# Nanobody variants against a Bacteroidales tetratricopeptide repeat protein

The target is a tetratricopeptide repeat protein from Bacteroidales, possibly a single domain of it.

Target sequence: MTLPTEITHLIDKNEIEEAIVAITRLIENSHDNACLFFERGRLFWRLERRRDAISDYARAAELDPSSPAAEALEQAMTIMQFYDKSRYNP

Starting nanobody, numbered sequentially along the chain: QVQLVESGGGLVRPGGSLRLSCAASGSDFRFFGRGWYRQAPGKQRELVARIIAGRRIEYADSVKGRFTISRDNAKNAVYLQMNSLKPEDTAVYYCNAITVEDIGVEYWGQGTQVTVSS

All structures and binding effects described here are computed, and none has been measured.

## Contacts with the Glu74–Met77 helix

The first mutant is R56H+G104M. Binder Arg56, in CDR2, forms a salt bridge with target Glu74, while Gly104, in CDR3, has no steady contact. Predicted affinity is lower than for the starting sequence, which remains the working design. The mutant cannot be placed reliably on the target. Losing the charge pair may contribute, but the two changes are not separated.

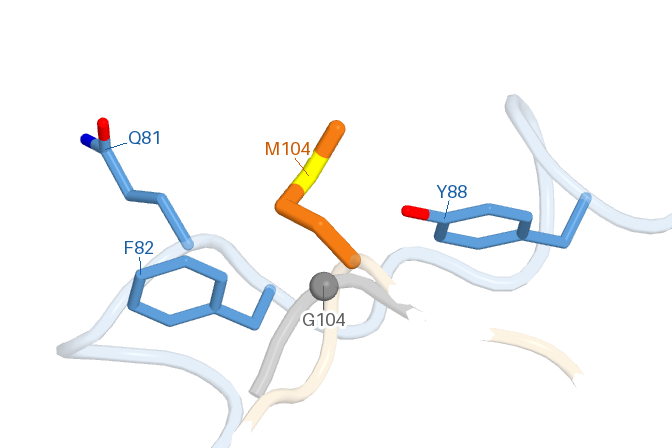
G104M laid onto the earlier pose near target Gln81, Phe82 and Tyr88, with the old side chain gray, the new one orange and target residues blue. Throughout, dashed lines are the polar contacts of just the one model drawn; a bond that most other predictions lack is treated as absent in the text.

F32L alters a CDR1 residue whose ring rests against target Leu73, Glu74 and Met77. The change is expected to reduce affinity and is dropped. No dependable binding geometry emerges. Leucine is also hydrophobic, but in this setting it may fit the helix surface less well than a flat ring.

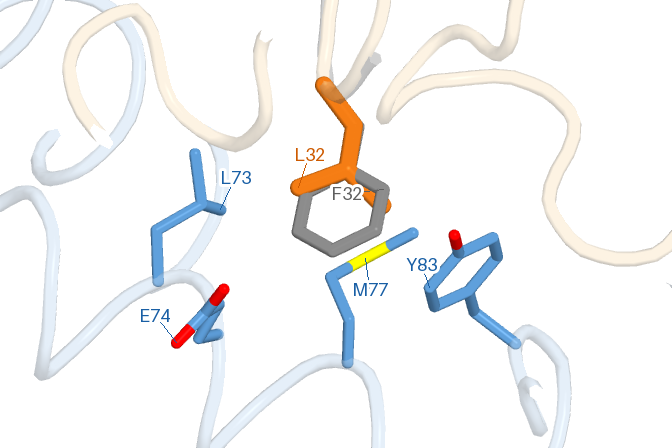
F32L laid onto the earlier pose beside target Leu73, Glu74 and Met77.

R50F replaces a CDR2 arginine that has no consistent contact with the target. This mutant is expected to be a weaker binder and is set aside. Its position on the target is uncertain, and no lost contact explains the result.

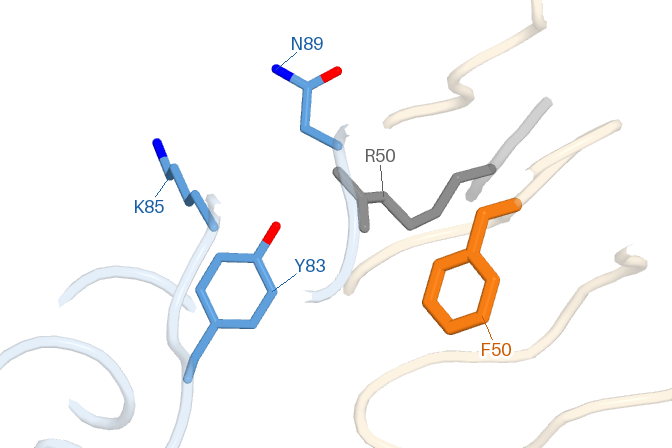
R50F with target Tyr83, Lys85 and Asn89.

R56N+I103W changes both the binder's salt bridge partner for Glu74 and CDR3 Ile103, which touches target Met77. The pair is computed to be unfavorable, so the working design is unchanged. The complex is not modelled with confidence. Asparagine is short and uncharged and tryptophan is bulky, so either could be responsible.

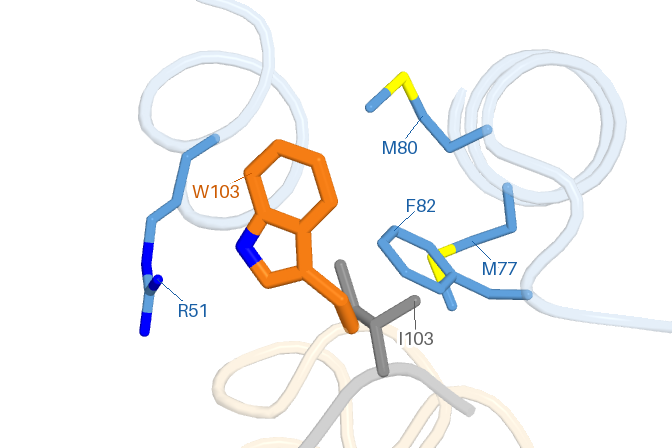
I103W with target Arg51, Met77, Met80 and Phe82.

## The surface from Ala58 to Glu74

In F32Y+G54Y, the old Phe32 contacts target Leu73, Glu74 and Met77, and CDR2 Gly54 only grazes target Pro65. Predicted affinity is higher, and this mutant becomes the working design. Tyr32 keeps the same partners, while Tyr54 spreads across target Ala58, Ala61, Glu62 and Leu73. Binder Val100 trades its contact with Ala58 for one with Met77. The ring at 54 plausibly covers a largely nonpolar patch that glycine leaves open, although neither change is tested alone.

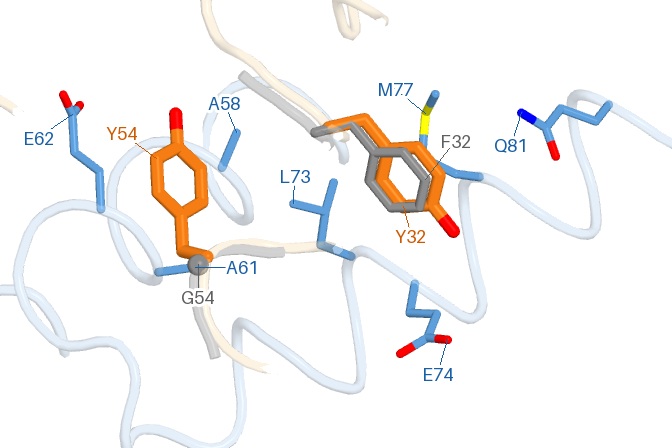
F32Y+G54Y against target Ala58, Ala61, Glu62, Leu73, Glu74 and Met77.

Y32V+R55N shortens two binder side chains: Tyr32, on the Leu73–Met77 patch, and CDR2 Arg55, which lies against target Pro65 and Ala70. The mutant is expected to be a much weaker binder and is discarded. It yields no trustworthy pose. Shrinking both side chains may remove too much contact surface at once.

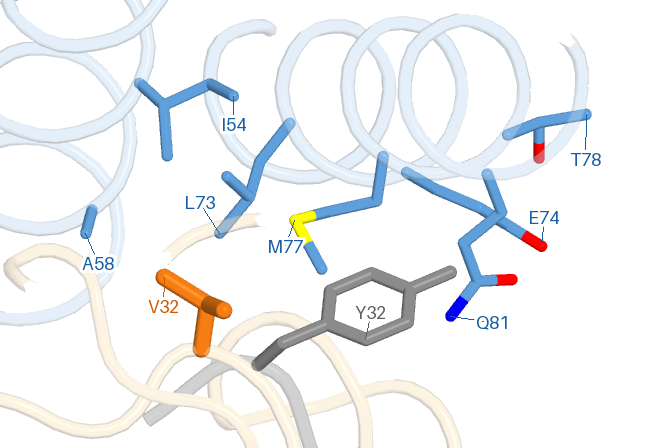
Y32V near target Leu73, Glu74 and Met77.

R55Y alone replaces the same arginine beside Pro65 and Ala70. Predicted affinity is about the same, and the working design keeps Arg55. Tyr55 touches target Ala70 and Glu71 and hydrogen-bonds to Glu74, but binder Ala53 loses Ala70 and Ile103 loses Met77. These gains and losses may cancel, and a positive charge appears dispensable at 55.

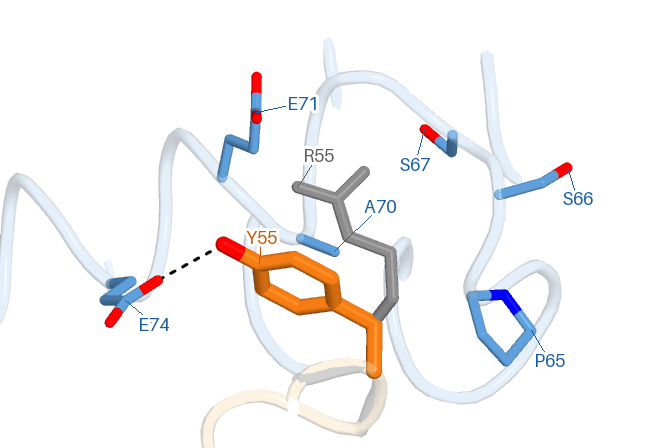
R55Y with target Pro65, Ala70, Glu71 and Glu74.

F31W+Y54I alters CDR1 Phe31, in marginal contact with target Leu73, and Tyr54, which covers Ala58, Ala61, Glu62 and Leu73. The combination is computed to be strongly unfavorable and is not kept. No reliable complex is obtained. Isoleucine may be too compact to replace the ring, or tryptophan may crowd its surroundings.

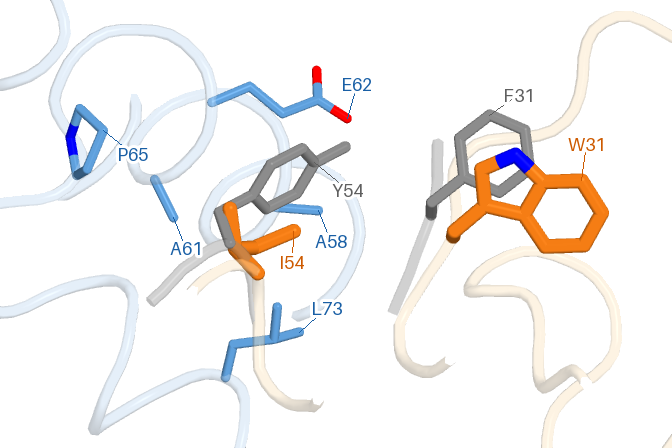
F31W+Y54I near target Ala58, Ala61, Glu62, Pro65 and Leu73.

R56H now appears by itself, replacing the arginine that lies along target Glu74 and pairs with its charge. It is expected to reduce affinity, so Arg56 stays. His56 only brushes Glu74, and binder Ile103 loses contact with target Gln81. Histidine is shorter and mostly uncharged, and it seems to offer little in exchange for the salt bridge.

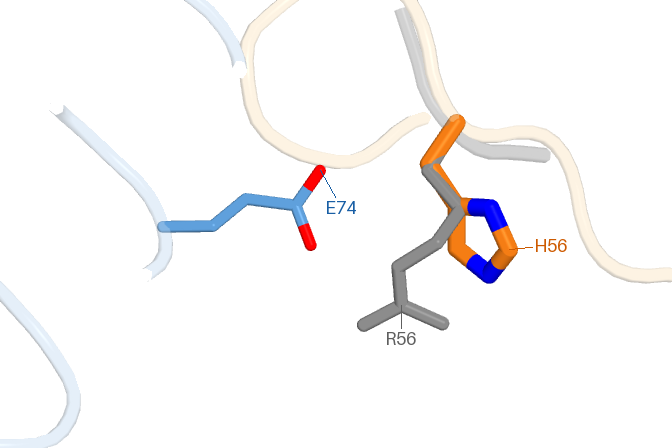
R56H beside target Glu74.

## The Ala61 and Gln81 patches and the CDR1 edge

Y54E+I103Q changes Tyr54, on the patch around target Ala61, and Ile103, which now contacts target Met77, Met80 and Gln81. Predicted affinity is lower, and neither change is retained. Glu54 touches Ala61, Glu62 and Pro65 but not Ala58 or Leu73. Gln103 exchanges the isoleucine's contacts for a hydrogen bond to target Asp84, and binder Val100 regains Ala58. Both sites give up nonpolar contact and Glu54 brings a negative charge next to Glu62, either of which could account for the decline.

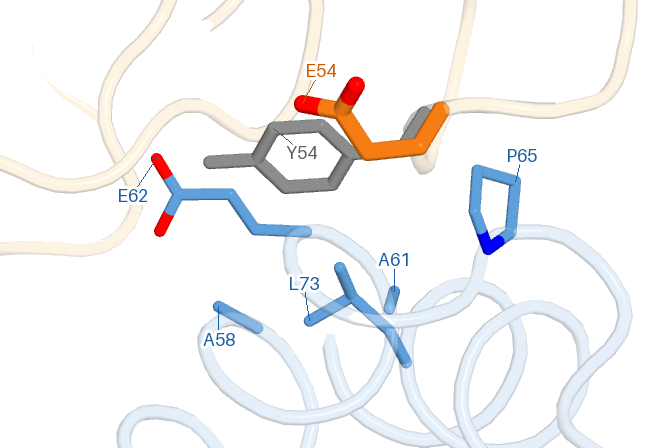
Y54E with target Ala58, Ala61, Glu62, Pro65 and Leu73.

Y54G+I103P acts on the same two binder residues, over the Ala61 patch and the Met77–Gln81 stretch respectively. The pair is expected to reduce affinity sharply and is dropped. The binding mode is left unresolved. Glycine removes the whole ring at 54, a plausible cost, but the effect of proline cannot be read separately.

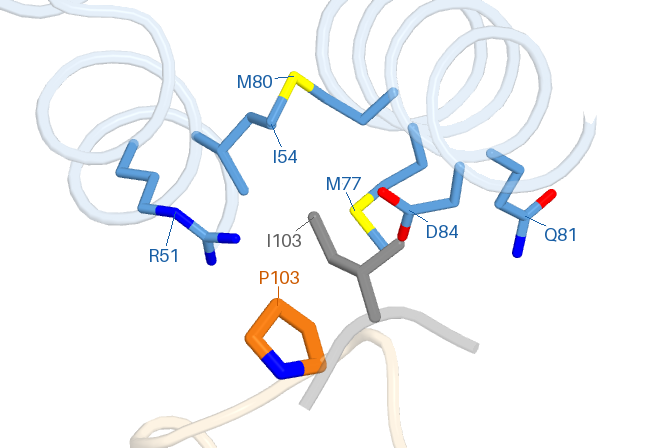
I103P laid onto the earlier pose near target Met77, Met80, Gln81 and Asp84.

G33Q adds a side chain at a CDR1 position with no steady target contact. The mutant is expected to be a stronger binder and becomes the working design, alongside Tyr32 and Tyr54. Gln33 makes no steady contact either, so the interface does not explain the gain. Replacing a flexible glycine might steady the loop next to Tyr32.

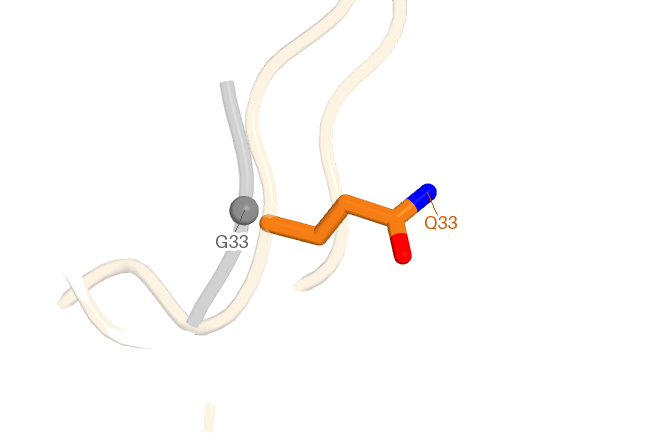
G33Q, with no target residue close enough to be drawn.

## The Ala70 region and flanking contacts

A53I+R55L changes CDR2 Ala53, which sits against target Ala70 and Leu73, and Arg55, which touches Ala70. It is computed to be unfavorable, and the working design stands. Leu55 reaches Ala70, Glu71 and Glu74, but Ile53 has no lasting contact. Binder Ile52 loses Glu74 and Val100 loses Ile54 and Met77, while Ile103 gains target Arg51. This rearrangement suggests that a branched side chain may not fit at 53, though the leucine could also contribute.

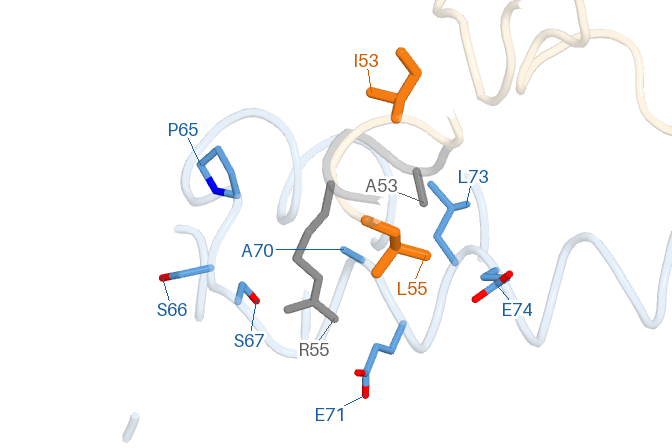
A53I+R55L with target Ala70, Glu71, Leu73 and Glu74.

Y32V+R56Y replaces the ring on Leu73, Glu74 and Met77 together with the arginine bridging to Glu74. Predicted affinity is essentially unchanged, and the mutant is not adopted. Val32 retains Leu73 and Met77, and Tyr56 lies across Ala70, Glu71 and Glu74. Binder Arg30 gains a hydrogen bond to the backbone of target Ser55, the binder's Glu101 backbone bonds to Arg51, and Ile103 meets target Ile54. Meanwhile Arg30 loses Ala58, Ile52 loses Glu74 and Val100 loses Met77. Neither the ring at 32 nor the salt bridge therefore seems essential when other contacts compensate.

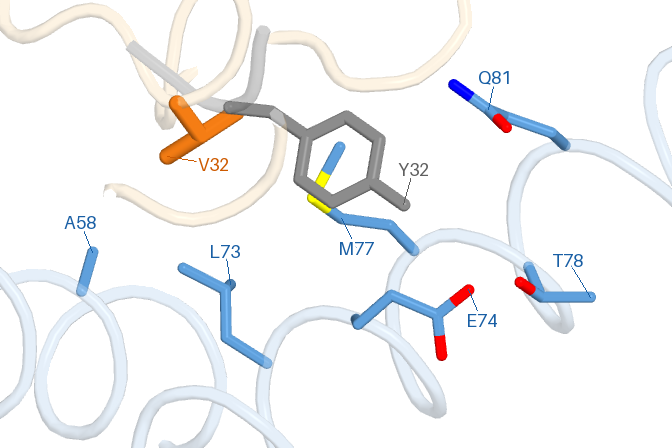
Y32V with target Leu73, Glu74 and Met77.

R55V+I98L alters Arg55, on target Ala70, and CDR3 Ile98, which has no regular partner. A weaker binder is expected, and both changes are left behind. Val55 touches Pro65 and Ala70, and Leu98 just reaches Gln81. No contact is lost, so the cause is unclear.

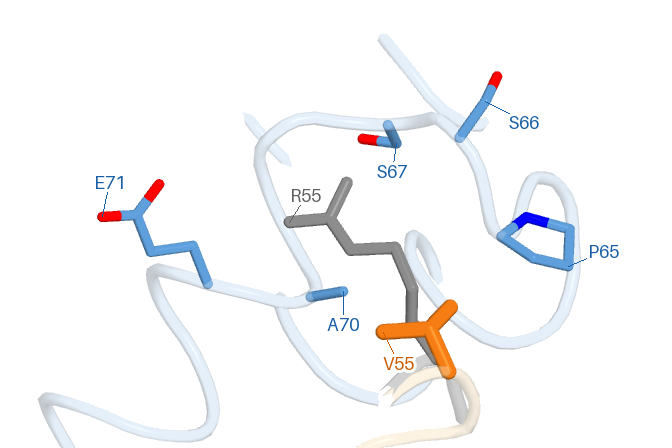
R55V with target Pro65, Ala70 and Glu71.

R30D+R55F changes CDR1 Arg30, which lies against target Ala58 and the like-charged Arg59, along with Arg55 on Ala70. Predicted affinity is far lower, and the pair is rejected. The mutant has no well-defined placement. Aspartate might seem to complement Arg59, but it is short and target Glu62 is nearby. Phenylalanine at 55 also lacks the hydroxyl that lets tyrosine bond to Glu74, and either change may be at fault.

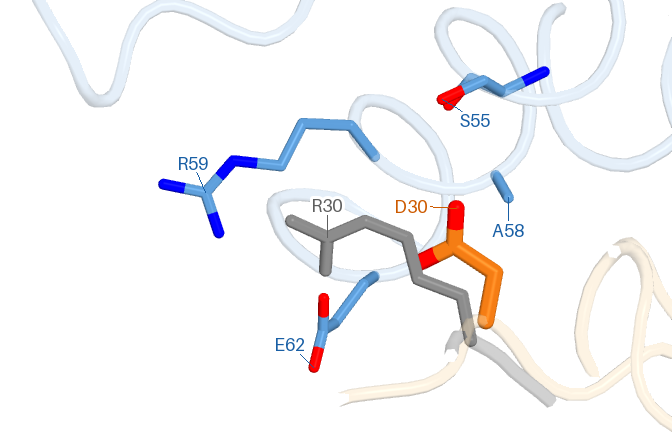
R30D laid onto the earlier pose near target Ser55, Ala58, Arg59 and Glu62.

R55Y+I103P replaces Arg55, on Ala70, and Ile103, which here touches target Met80, Gln81 and Asp84. The pair is expected to enhance affinity and becomes the working design. Tyr55 again contacts Ala70 and Glu71 and hydrogen-bonds to Glu74. Pro103 nestles against Met77, Met80 and Gln81, with a backbone hydrogen bond to Gln81, and the binder's Glu101 backbone bonds to target Arg51. Proline may hold CDR3 in a suitable shape, which would imply that the drop with Y54G+I103P owes more to losing Tyr54. R55Y alone was neutral before Gln33 was present, so the credit here belongs to the pair.

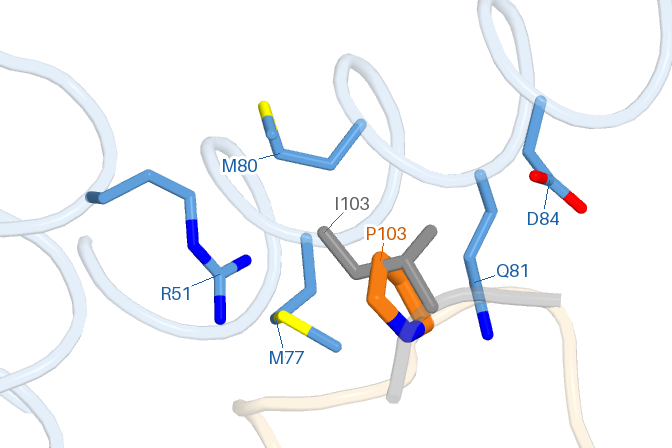
I103P with target Arg51, Met77, Met80, Gln81 and Asp84.

## What the predictions favor

The best design carries F32Y+G33Q+G54Y+R55Y+I103P. Its predicted affinity is far higher than that of the starting nanobody, and its modelled interface is moderately confident.

Final sequence: QVQLVESGGGLVRPGGSLRLSCAASGSDFRFYQRGWYRQAPGKQRELVARIIAYYRIEYADSVKGRFTISRDNAKNAVYLQMNSLKPEDTAVYYCNAITVEDPGVEYWGQGTQVTVSS

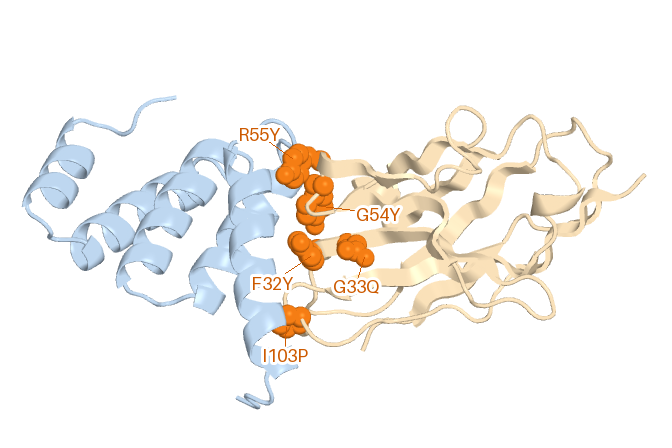
The whole final complex, with the target pale blue, the binder pale orange and the side chains that differ from the start as orange spheres.

The predictions favor broad coverage of the target's helices, supported by a few polar bonds. Binder position 54 does best with tyrosine, which in the final model covers target Ala61, Glu62, Pro65 and Leu73. Position 32 suits an aromatic ring over Leu73, Glu74 and Met77, although valine is tolerated together with Tyr56.

Target Glu74 is the hub of the interface. Binder Ile52 and Ala53 lie against it, Tyr55 hydrogen-bonds to it and Arg56 supplies a salt bridge. The predictions favor long or aromatic side chains at 55 and 56 that can reach it, with a small residue kept at 53.

At the flanks, binder Arg30 pairs with target Glu62 despite the nearby Arg59. In CDR3, Val100 and Pro103 give compact nonpolar cover to target Ile54, Met77 and Met80, while backbone hydrogen bonds engage Arg51 and Gln81. Glutamine is favored over glycine at 33 without any steady contact.

The clearest changes to avoid are F32L, R50F and R56H, each computed to be unfavorable alone. The predictions also argue against a nonaromatic residue at 54, aspartate at 30, isoleucine at 53, asparagine or valine at 55, and glutamine or tryptophan at 103, but that evidence comes only from paired changes.